# Substitutions in a nanobody against an acyl carrier protein

The starting design was a 118-residue nanobody modelled against the helical surface of an acyl carrier protein from Bacillota. All structures and binding changes here were computed, with none measured in the lab.

Target sequence: MDKLLEILQEVNETVDYTKEEHLIDKGILDSLAILALVTEIENEFDIEISPINLVPANFNSMESLMAMINQIKEEQ

Starting nanobody: QVQLVESGGGLVQAGGSLRLSCAASGSLSGDYAMGWYRQAPGKQRDFLAVIGSDGRTIYADSVKGRFTISRDNAKNTAYLQMNSLKVEDTAVYYCAALKLGDIFDLYWGQGTQVTVSS

Co-folded model of the target and the binder:
Amino acid sequence: MDKLLEILQEVNETVDYTKEEHLIDKGILDSLAILALVTEIENEFDIEISPINLVPANFNSMESLMAMINQIKEEQ
Amino acid sequence: QVQLVESGGGLVQAGGSLRLSCAASGSLSGDYAMGWYRQAPGKQRDFLAVIGSDGRTIYADSVKGRFTISRDNAKNTAYLQMNSLKVEDTAVYYCAALKLGDIFDLYWGQGTQVTVSS
Repeated sequence: MDKLLEILQEVNETVDYTKEEHLIDKGILDSLAILALVTEIENEFDIEISPINLVPANFNSMESLMAMINQIKEEQ
Repeated sequence: QVQLVESGGGLVQAGGSLRLSCAASGSLSGDYAMGWYRQAPGKQRDFLAVIGSDGRTIYADSVKGRFTISRDNAKNTAYLQMNSLKVEDTAVYYCAALKLGDIFDLYWGQGTQVTVSS
């Protein structure tokens, strides 16, 4: 969780990721941010994020992101 | 549909410079981001730099000050200017593009080899 927060803060440090649940829907994370985040998350958590996981629901909150990461790790 | 084609790779001596180009072909239009990544043998793919359609950029700390990303929206092309190259910059360099929609459309190029000799 702390590692995910660090990655998110490198992209946009003005957001309270503990409370925000509409990161994609509100445009807080845009295509620029997502492109930067994907490989940093893959490297930090040693996972491969497949195209099926590249959906707004998985990126709208820190909790959704962490749930996606944990699910991918279990499948690997 | 959408293809990303990297060019400009090659062999260069340490301290030298290279400019990579990535042209997006096909029907990629609207608001999308482009970026550059690299992968050395036996290592993870590293984020280098990304640029939005509005010109905003994010750089990895490891390349700040040495690498500059730019884009020509009319040509759907991104560029990576690499200066002060080091042997550890040796890798296959990949271009990517991302467009948000109902799903995220993420496109990758096939890569271009950059080799930095001492």

Numbering runs sequentially along each chain, without an antibody numbering scheme. The nanobody's A33 (CDR1), V50 and I58 (CDR2), and L98 and L100 (CDR3) gathered around the target stretch from D30 to A36. Its framework reached target T39, E40 and N43, while F104 in CDR3 lay on a hydrophobic patch around target L54 and F59.

Each step was compared with the parent sequence, the best design up to that point. Substitutions always refer to the binder.

## Step 1: D102P

Predicted affinity with D102P showed no real departure from the parent sequence. Aspartate and proline alike only grazed target P56, suggesting that this CDR3 side chain contributed little. The substitution was not kept.

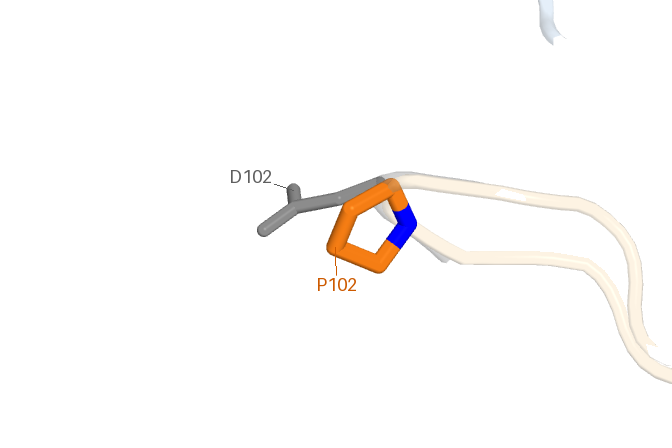
D102P, with no target residue near enough to draw; close-ups show old side chains in gray, new ones in orange and target residues in blue. The close-ups each come from a single predicted structure, whose polar contacts are dashed; the text follows the consensus of the predictions, so the two can differ.

## Step 2: V50L

For the V50L variant, the predicted strength of binding grew. Leucine touched the same target residues as valine, L32, L35 and A36, but its longer reach probably filled this nonpolar site better. The framework also adjusted: binder Y37 moved its hydrogen bond from the target L35 backbone to T39, and binder R45 gained a salt bridge with target E42. V50L entered the parent sequence.

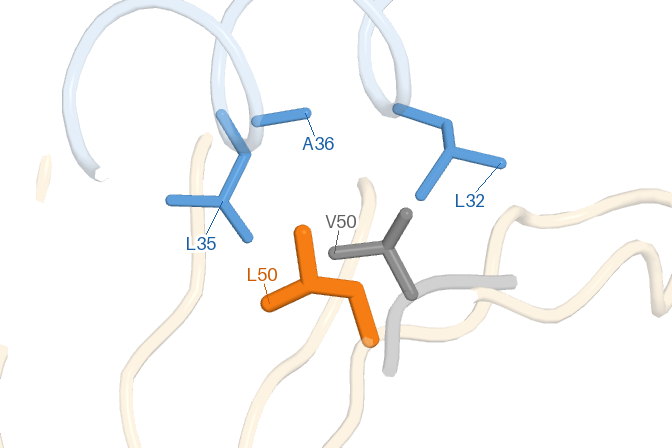
V50L beside target L32, L35 and A36.

## Step 3: F104L

With F104L, the complex was expected to be more stable. Phenylalanine had touched target I24, I34, L54, V55, P56 and F59 and formed a backbone hydrogen bond with L54. Leucine retained only the packing against I34, L54 and F59. Lost contacts do not explain a gain, though the smaller, flexible side chain may have fitted more comfortably. F104L was carried forward.

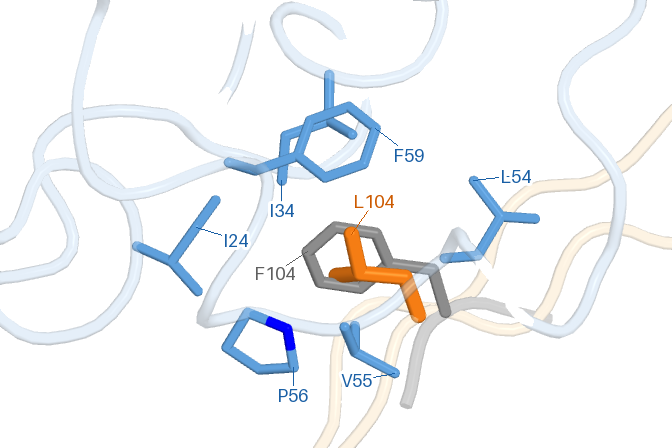
F104L among target I24, I34, L54, V55, P56 and F59.

## Step 4: Y32I+L100A+I103T

Introduced together, Y32I+L100A+I103T were a predicted improvement for binding. Binder position 32 brushed target S31 before and after. Alanine at 100 kept the contact with target S31 but gave up those with D30 and I34. Threonine at 103 lost a faint contact with target P56, which binder L104 now packed against. Less bulk may have let the loops settle, but no single substitution could be credited. All three joined the parent sequence.

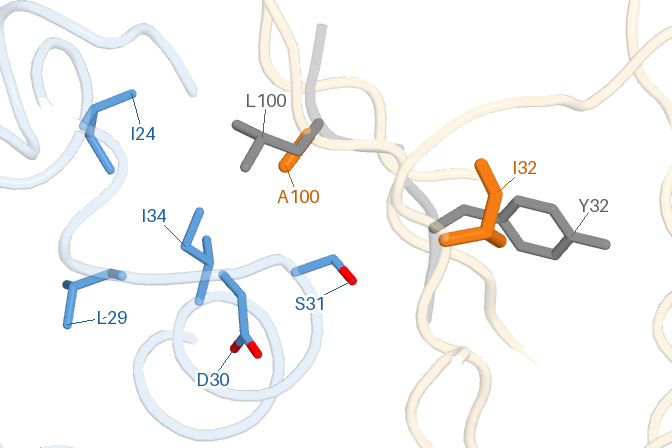
L100A and Y32I near target D30, S31 and I34.

## Step 5: S53G+I58V+K99R

Judged against the parent sequence, S53G+I58V+K99R conferred essentially no change in predicted binding. Binder positions 53 and 99 had no lasting target contact in either form. Shortening I58 removed its packing against target L32, apparently at little cost. The set was not adopted.

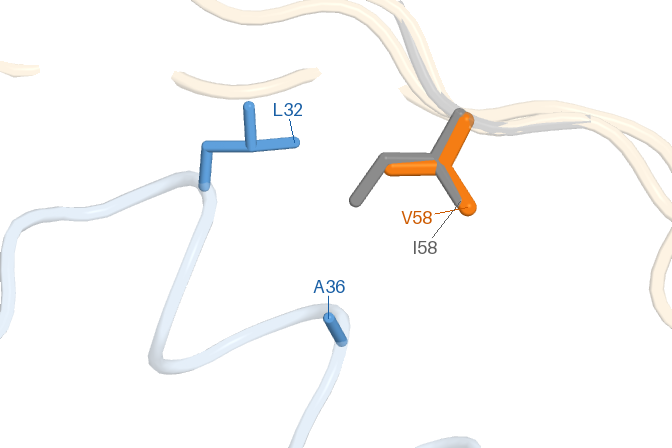
I58V near target L32 and A36.

## Step 6: D31Q+G52F+I58V

The model indicated severely impaired binding for D31Q+G52F+I58V. In the parent sequence, binder D31 hydrogen-bonded to the side chain and backbone of target S31, while G52 grazed target L32 and I58 packed against it. The variant could not be placed reliably, so its contacts were unknown. Disturbed hydrogen bonds and a ring crowded into glycine's space were plausible causes. The set was discarded.

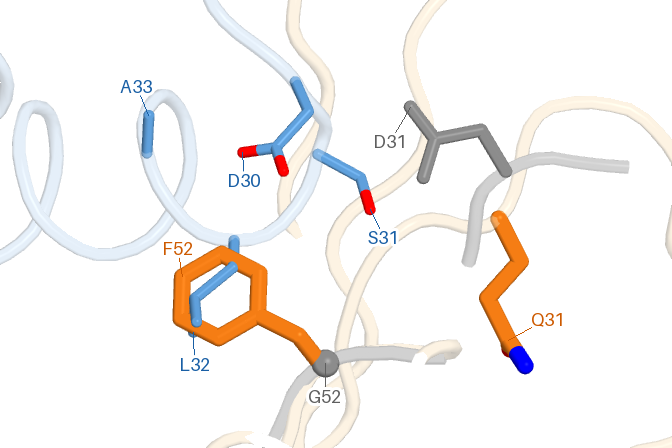
G52F and D31Q, laid onto the parent's pose, near target D30, S31, L32 and A33.

## Step 7: L50V+A100L+L104F

Predicted affinity with L50V+A100L+L104F fell far below that of the parent sequence. These substitutions restored three starting residues. Valine at 50 lost target A36, while leucine at 100 regained target D30 and I34, and phenylalanine at 104 regained target I24 and V55. Touching more residues evidently did not ensure a better fit. The reversions were dropped.

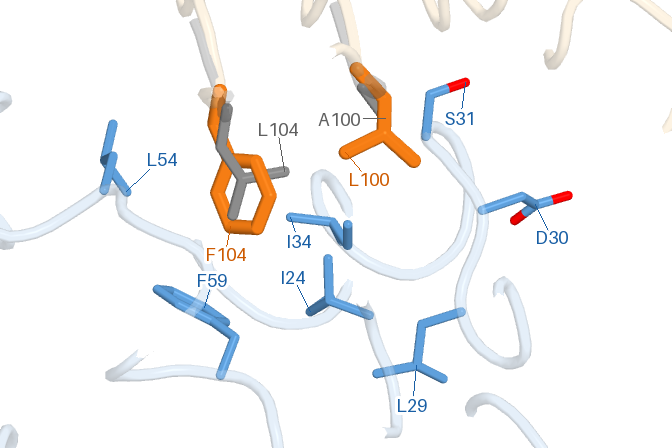
L104F and A100L near target I24, D30, S31, I34, L54 and F59.

## Step 8: L104F

For L104F alone, the predicted strength of binding shrank. The ring again reached target I24 and V55, and the backbone hydrogen bond to target L54 returned. Leucine had now been favored in two backgrounds, so it stayed. The decline was smaller than in step 7, suggesting that reverting position 50, 100 or both had added to that loss.

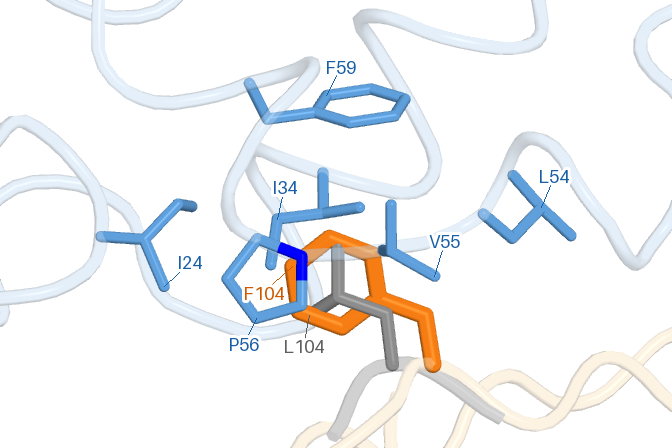
L104F among target I24, I34, L54, V55, P56 and F59.

## Step 9: A33R

With A33R, the complex was expected to be far less stable. Binder A33 had nestled against target S31, L32 and L35, with its backbone hydrogen-bonded to S31. The arginine variant had no dependable pose, probably because a long, charged side chain could not fit this close, largely nonpolar site. Alanine was retained.

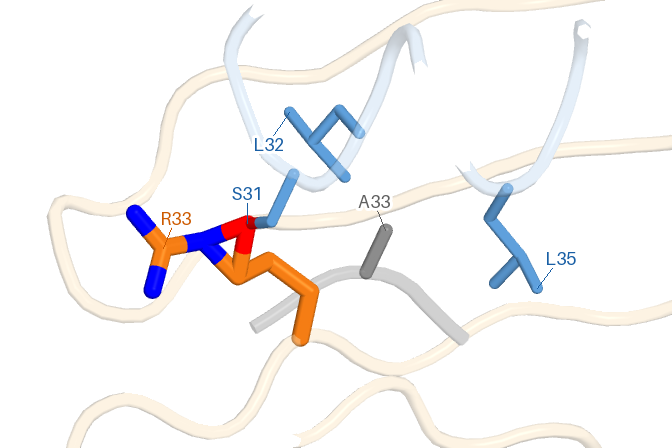
A33R beside target S31, L32 and L35.

## Step 10: D102P

Introduced into the updated parent sequence, D102P was predicted to be neutral for binding. Either residue only skimmed target P56. Binder L104 traded target P56 for I24, and binder D54 moved away from the like charge of target D30, with no evident benefit. The parent sequence stood.

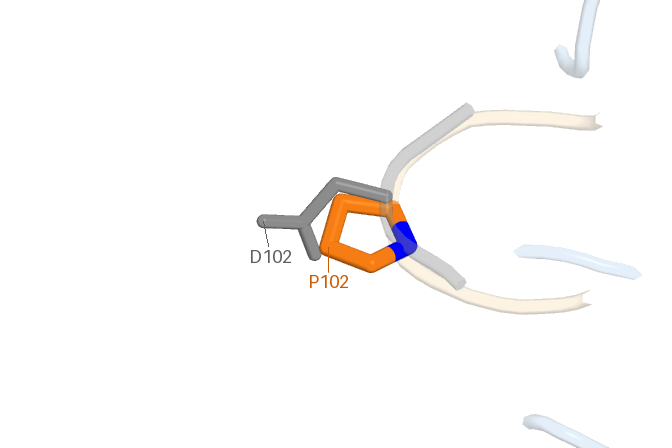
D102P, with no target residue within drawing range.

## Step 11: S29F+K99R+D102P

Relative to the parent sequence, S29F+K99R+D102P made little difference to computed binding. Binder positions 29 and 99 remained without steady target contacts, and 102 stayed at the fringe of target P56. The added ring and altered charges seemingly had little to act on, and none was kept.

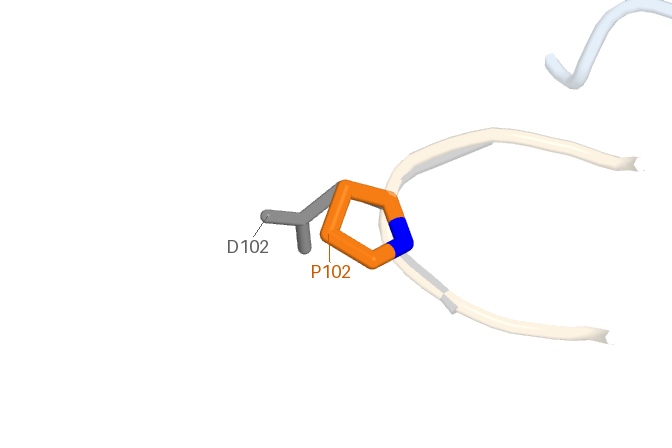
D102P in this combination, with no target residue close enough to show.

## Step 12: S53G+I58V+D102P

The model indicated largely unaltered binding for S53G+I58V+D102P. Binder position 53 still made no stable contact, and 102 still brushed target P56. Valine at 58 again lost target L32, reinforcing the inference that this contact was dispensable. The parent sequence was unchanged.

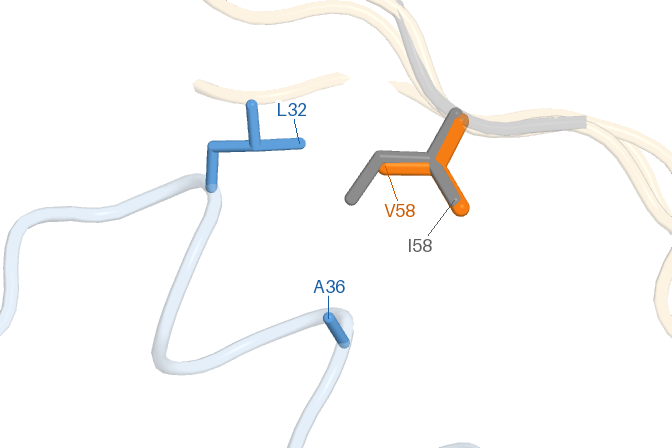
I58V near target L32 and A36.

## Step 13: L28I

Predicted affinity with L28I stayed level with the parent sequence. Neither isomer at this CDR1 position engaged the target consistently, so moving the side chain's branch point probably left the interface alone. Leucine remained.

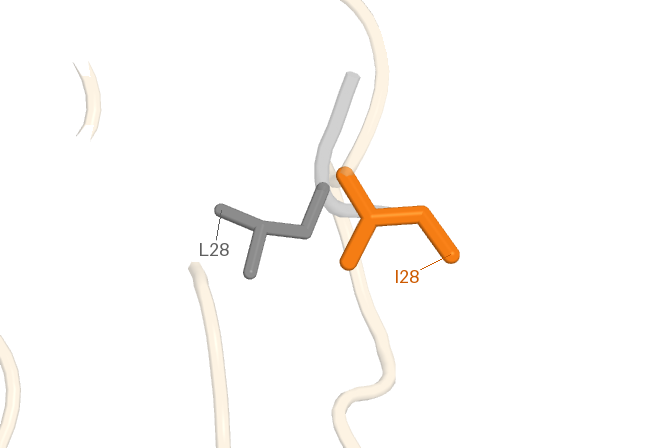
L28I, with no target residue near enough to draw.

## Step 14: D31Q

For the D31Q variant, the predicted strength of binding declined. Aspartate had packed against target S31 and hydrogen-bonded to its side chain and backbone, whereas glutamine only grazed target D30 and S31. A short carboxylate seemed better placed than a longer amide to accept those bonds. D31Q alone did not reproduce the much larger loss in step 6, so a companion substitution, perhaps G52F, had probably contributed there. Aspartate was kept.

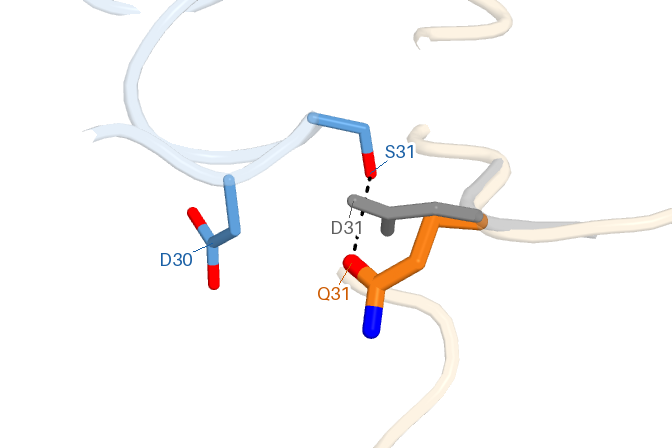
D31Q beside target D30 and S31.

## Step 15: S29F

With S29F, the complex was expected to be about as stable as before. Neither serine nor phenylalanine formed a steady target contact, so the extra hydrophobic surface apparently found no partner. It was not carried forward.

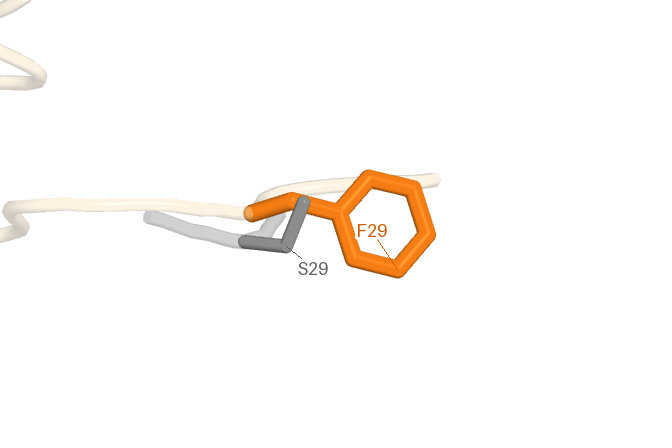
S29F, with no target residue within drawing range.

## Step 16: L50F+R56N+L98I

Introduced together, L50F+R56N+L98I were a major predicted setback for binding. Phenylalanine at 50 kept target L32 and L35 but exchanged A36 for T39. Asparagine at 56 only brushed target L32, where arginine had packed. Isoleucine at 98 retained target S31, I34 and L35. An oversized ring or poorer packing could have been responsible, but the effects could not be separated. The set was rejected.

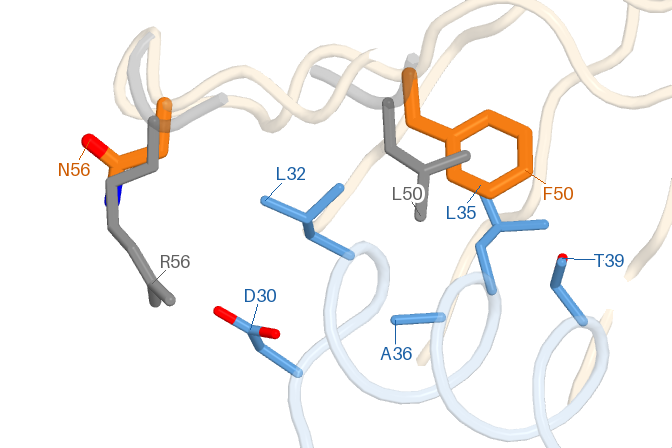
L50F and R56N near target D30, L32, L35, A36 and T39.

## Step 17: G52D

Judged against the parent sequence, G52D diminished predicted binding. Glycine had barely reached target L32. Aspartate packed against it and brought a negative charge near target D30, although binder D54 moved away from that residue. Repulsion or crowding probably outweighed the added contact, and crowding would also fit G52F in step 6. Glycine stayed.

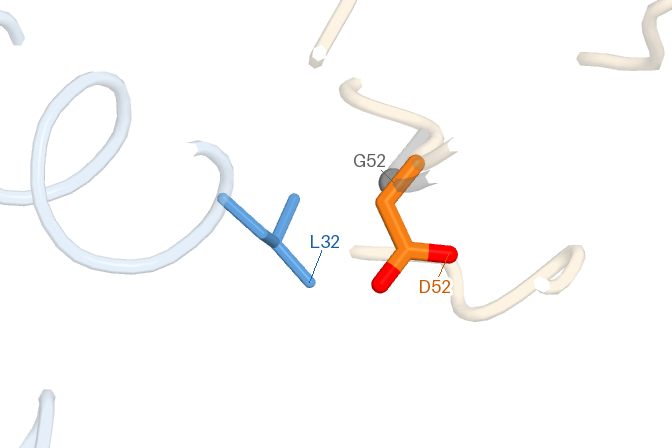
G52D beside target L32.

## Step 18: L50F+R56G+L104G

The model indicated greatly impaired binding for L50F+R56G+L104G. No trustworthy pose emerged. The glycines removed binder side chains that had rested on target L32 and on the patch of I34, L54, P56 and F59, while position 50 grew bulkier. Any of these could have hurt, and none was adopted.

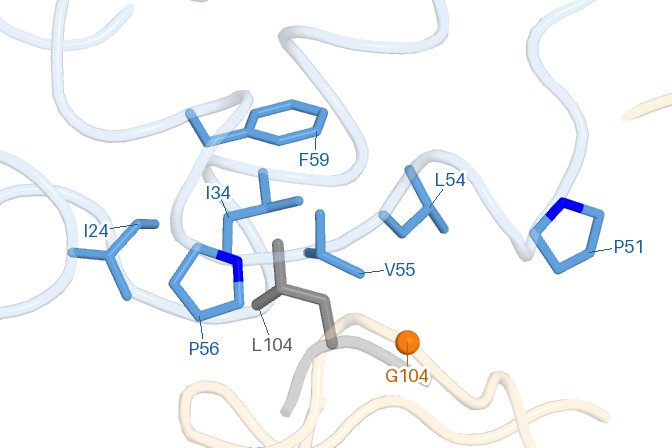
L104G near target I34, L54, P56 and F59.

## Step 19: L98R

Predicted affinity with L98R dropped sharply from that of the parent sequence. Arginine kept target S31 and I34 but lost L35, as did binder A33. Binder D31 also stopped packing against target S31 and approached the like-charged D30. A charged group in this hydrophobic center probably unsettled its neighbors, and a new salt bridge from binder R45 to target E48 did not compensate. Leucine was retained.

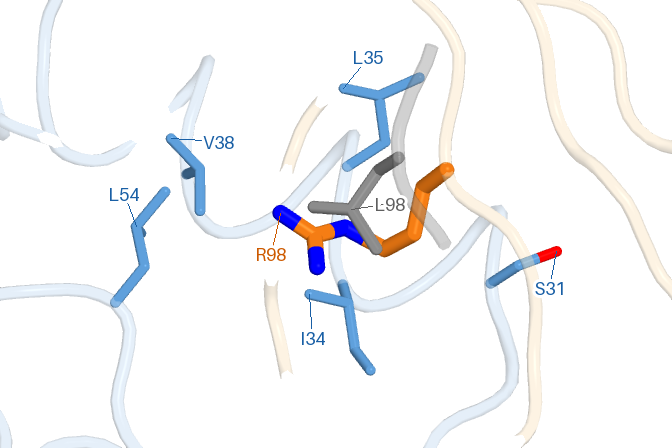
L98R near target S31, I34, L35, V38 and L54.

## The final design and the target's preferences

The best design was the parent sequence established in step 4, carrying Y32I+V50L+L100A+I103T+F104L. It was predicted to bind far better than the starting design, with a confidently modelled interface.

Final nanobody: QVQLVESGGGLVQAGGSLRLSCAASGSLSGDIAMGWYRQAPGKQRDFLALIGSDGRTIYADSVKGRFTISRDNAKNTAYLQMNSLKVEDTAVYYCAALKAGDTLDLYWGQGTQVTVSS

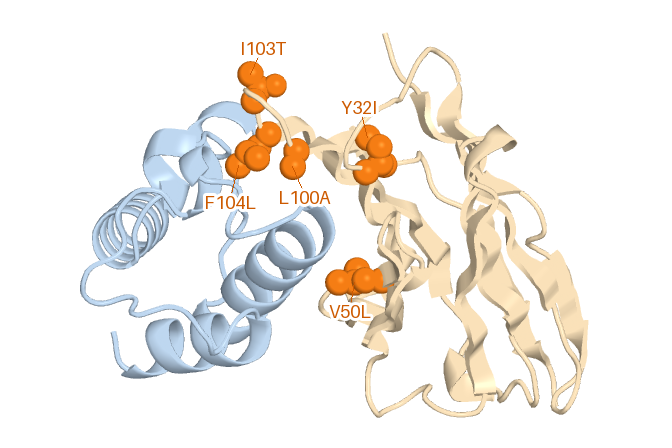
The final complex, with the target in pale blue, the binder in pale orange and side chains that differ from the start as orange spheres.

The predictions favored moderately sized aliphatic side chains on this target's hydrophobic surface. Binder L50 covered target L32, L35 and A36, binder L98 covered target I34 and L35, and binder L104 suited the patch around target L54 and F59 better than phenylalanine did. Small residues were favored at binder A33 and G52, and possibly A100, whose benefit was never isolated.

Among polar contacts, the predictions favored binder D31 hydrogen-bonding to target S31. Framework Y37, Q44 and R45 paired with target T39, D46 and E42, respectively, although these residues were never varied.

The changes to avoid were arginine at binder 33 or 98 despite the target's acidity, aspartate at 52, glutamine at 31 and, less certainly, phenylalanine at 50 or 52. The substitutions tried at binder 28, 29, 53, 58, 99 and 102 offered no predicted gain. Overall, the predictions favored close fit and well-placed hydrogen bonds over simply touching more of the target.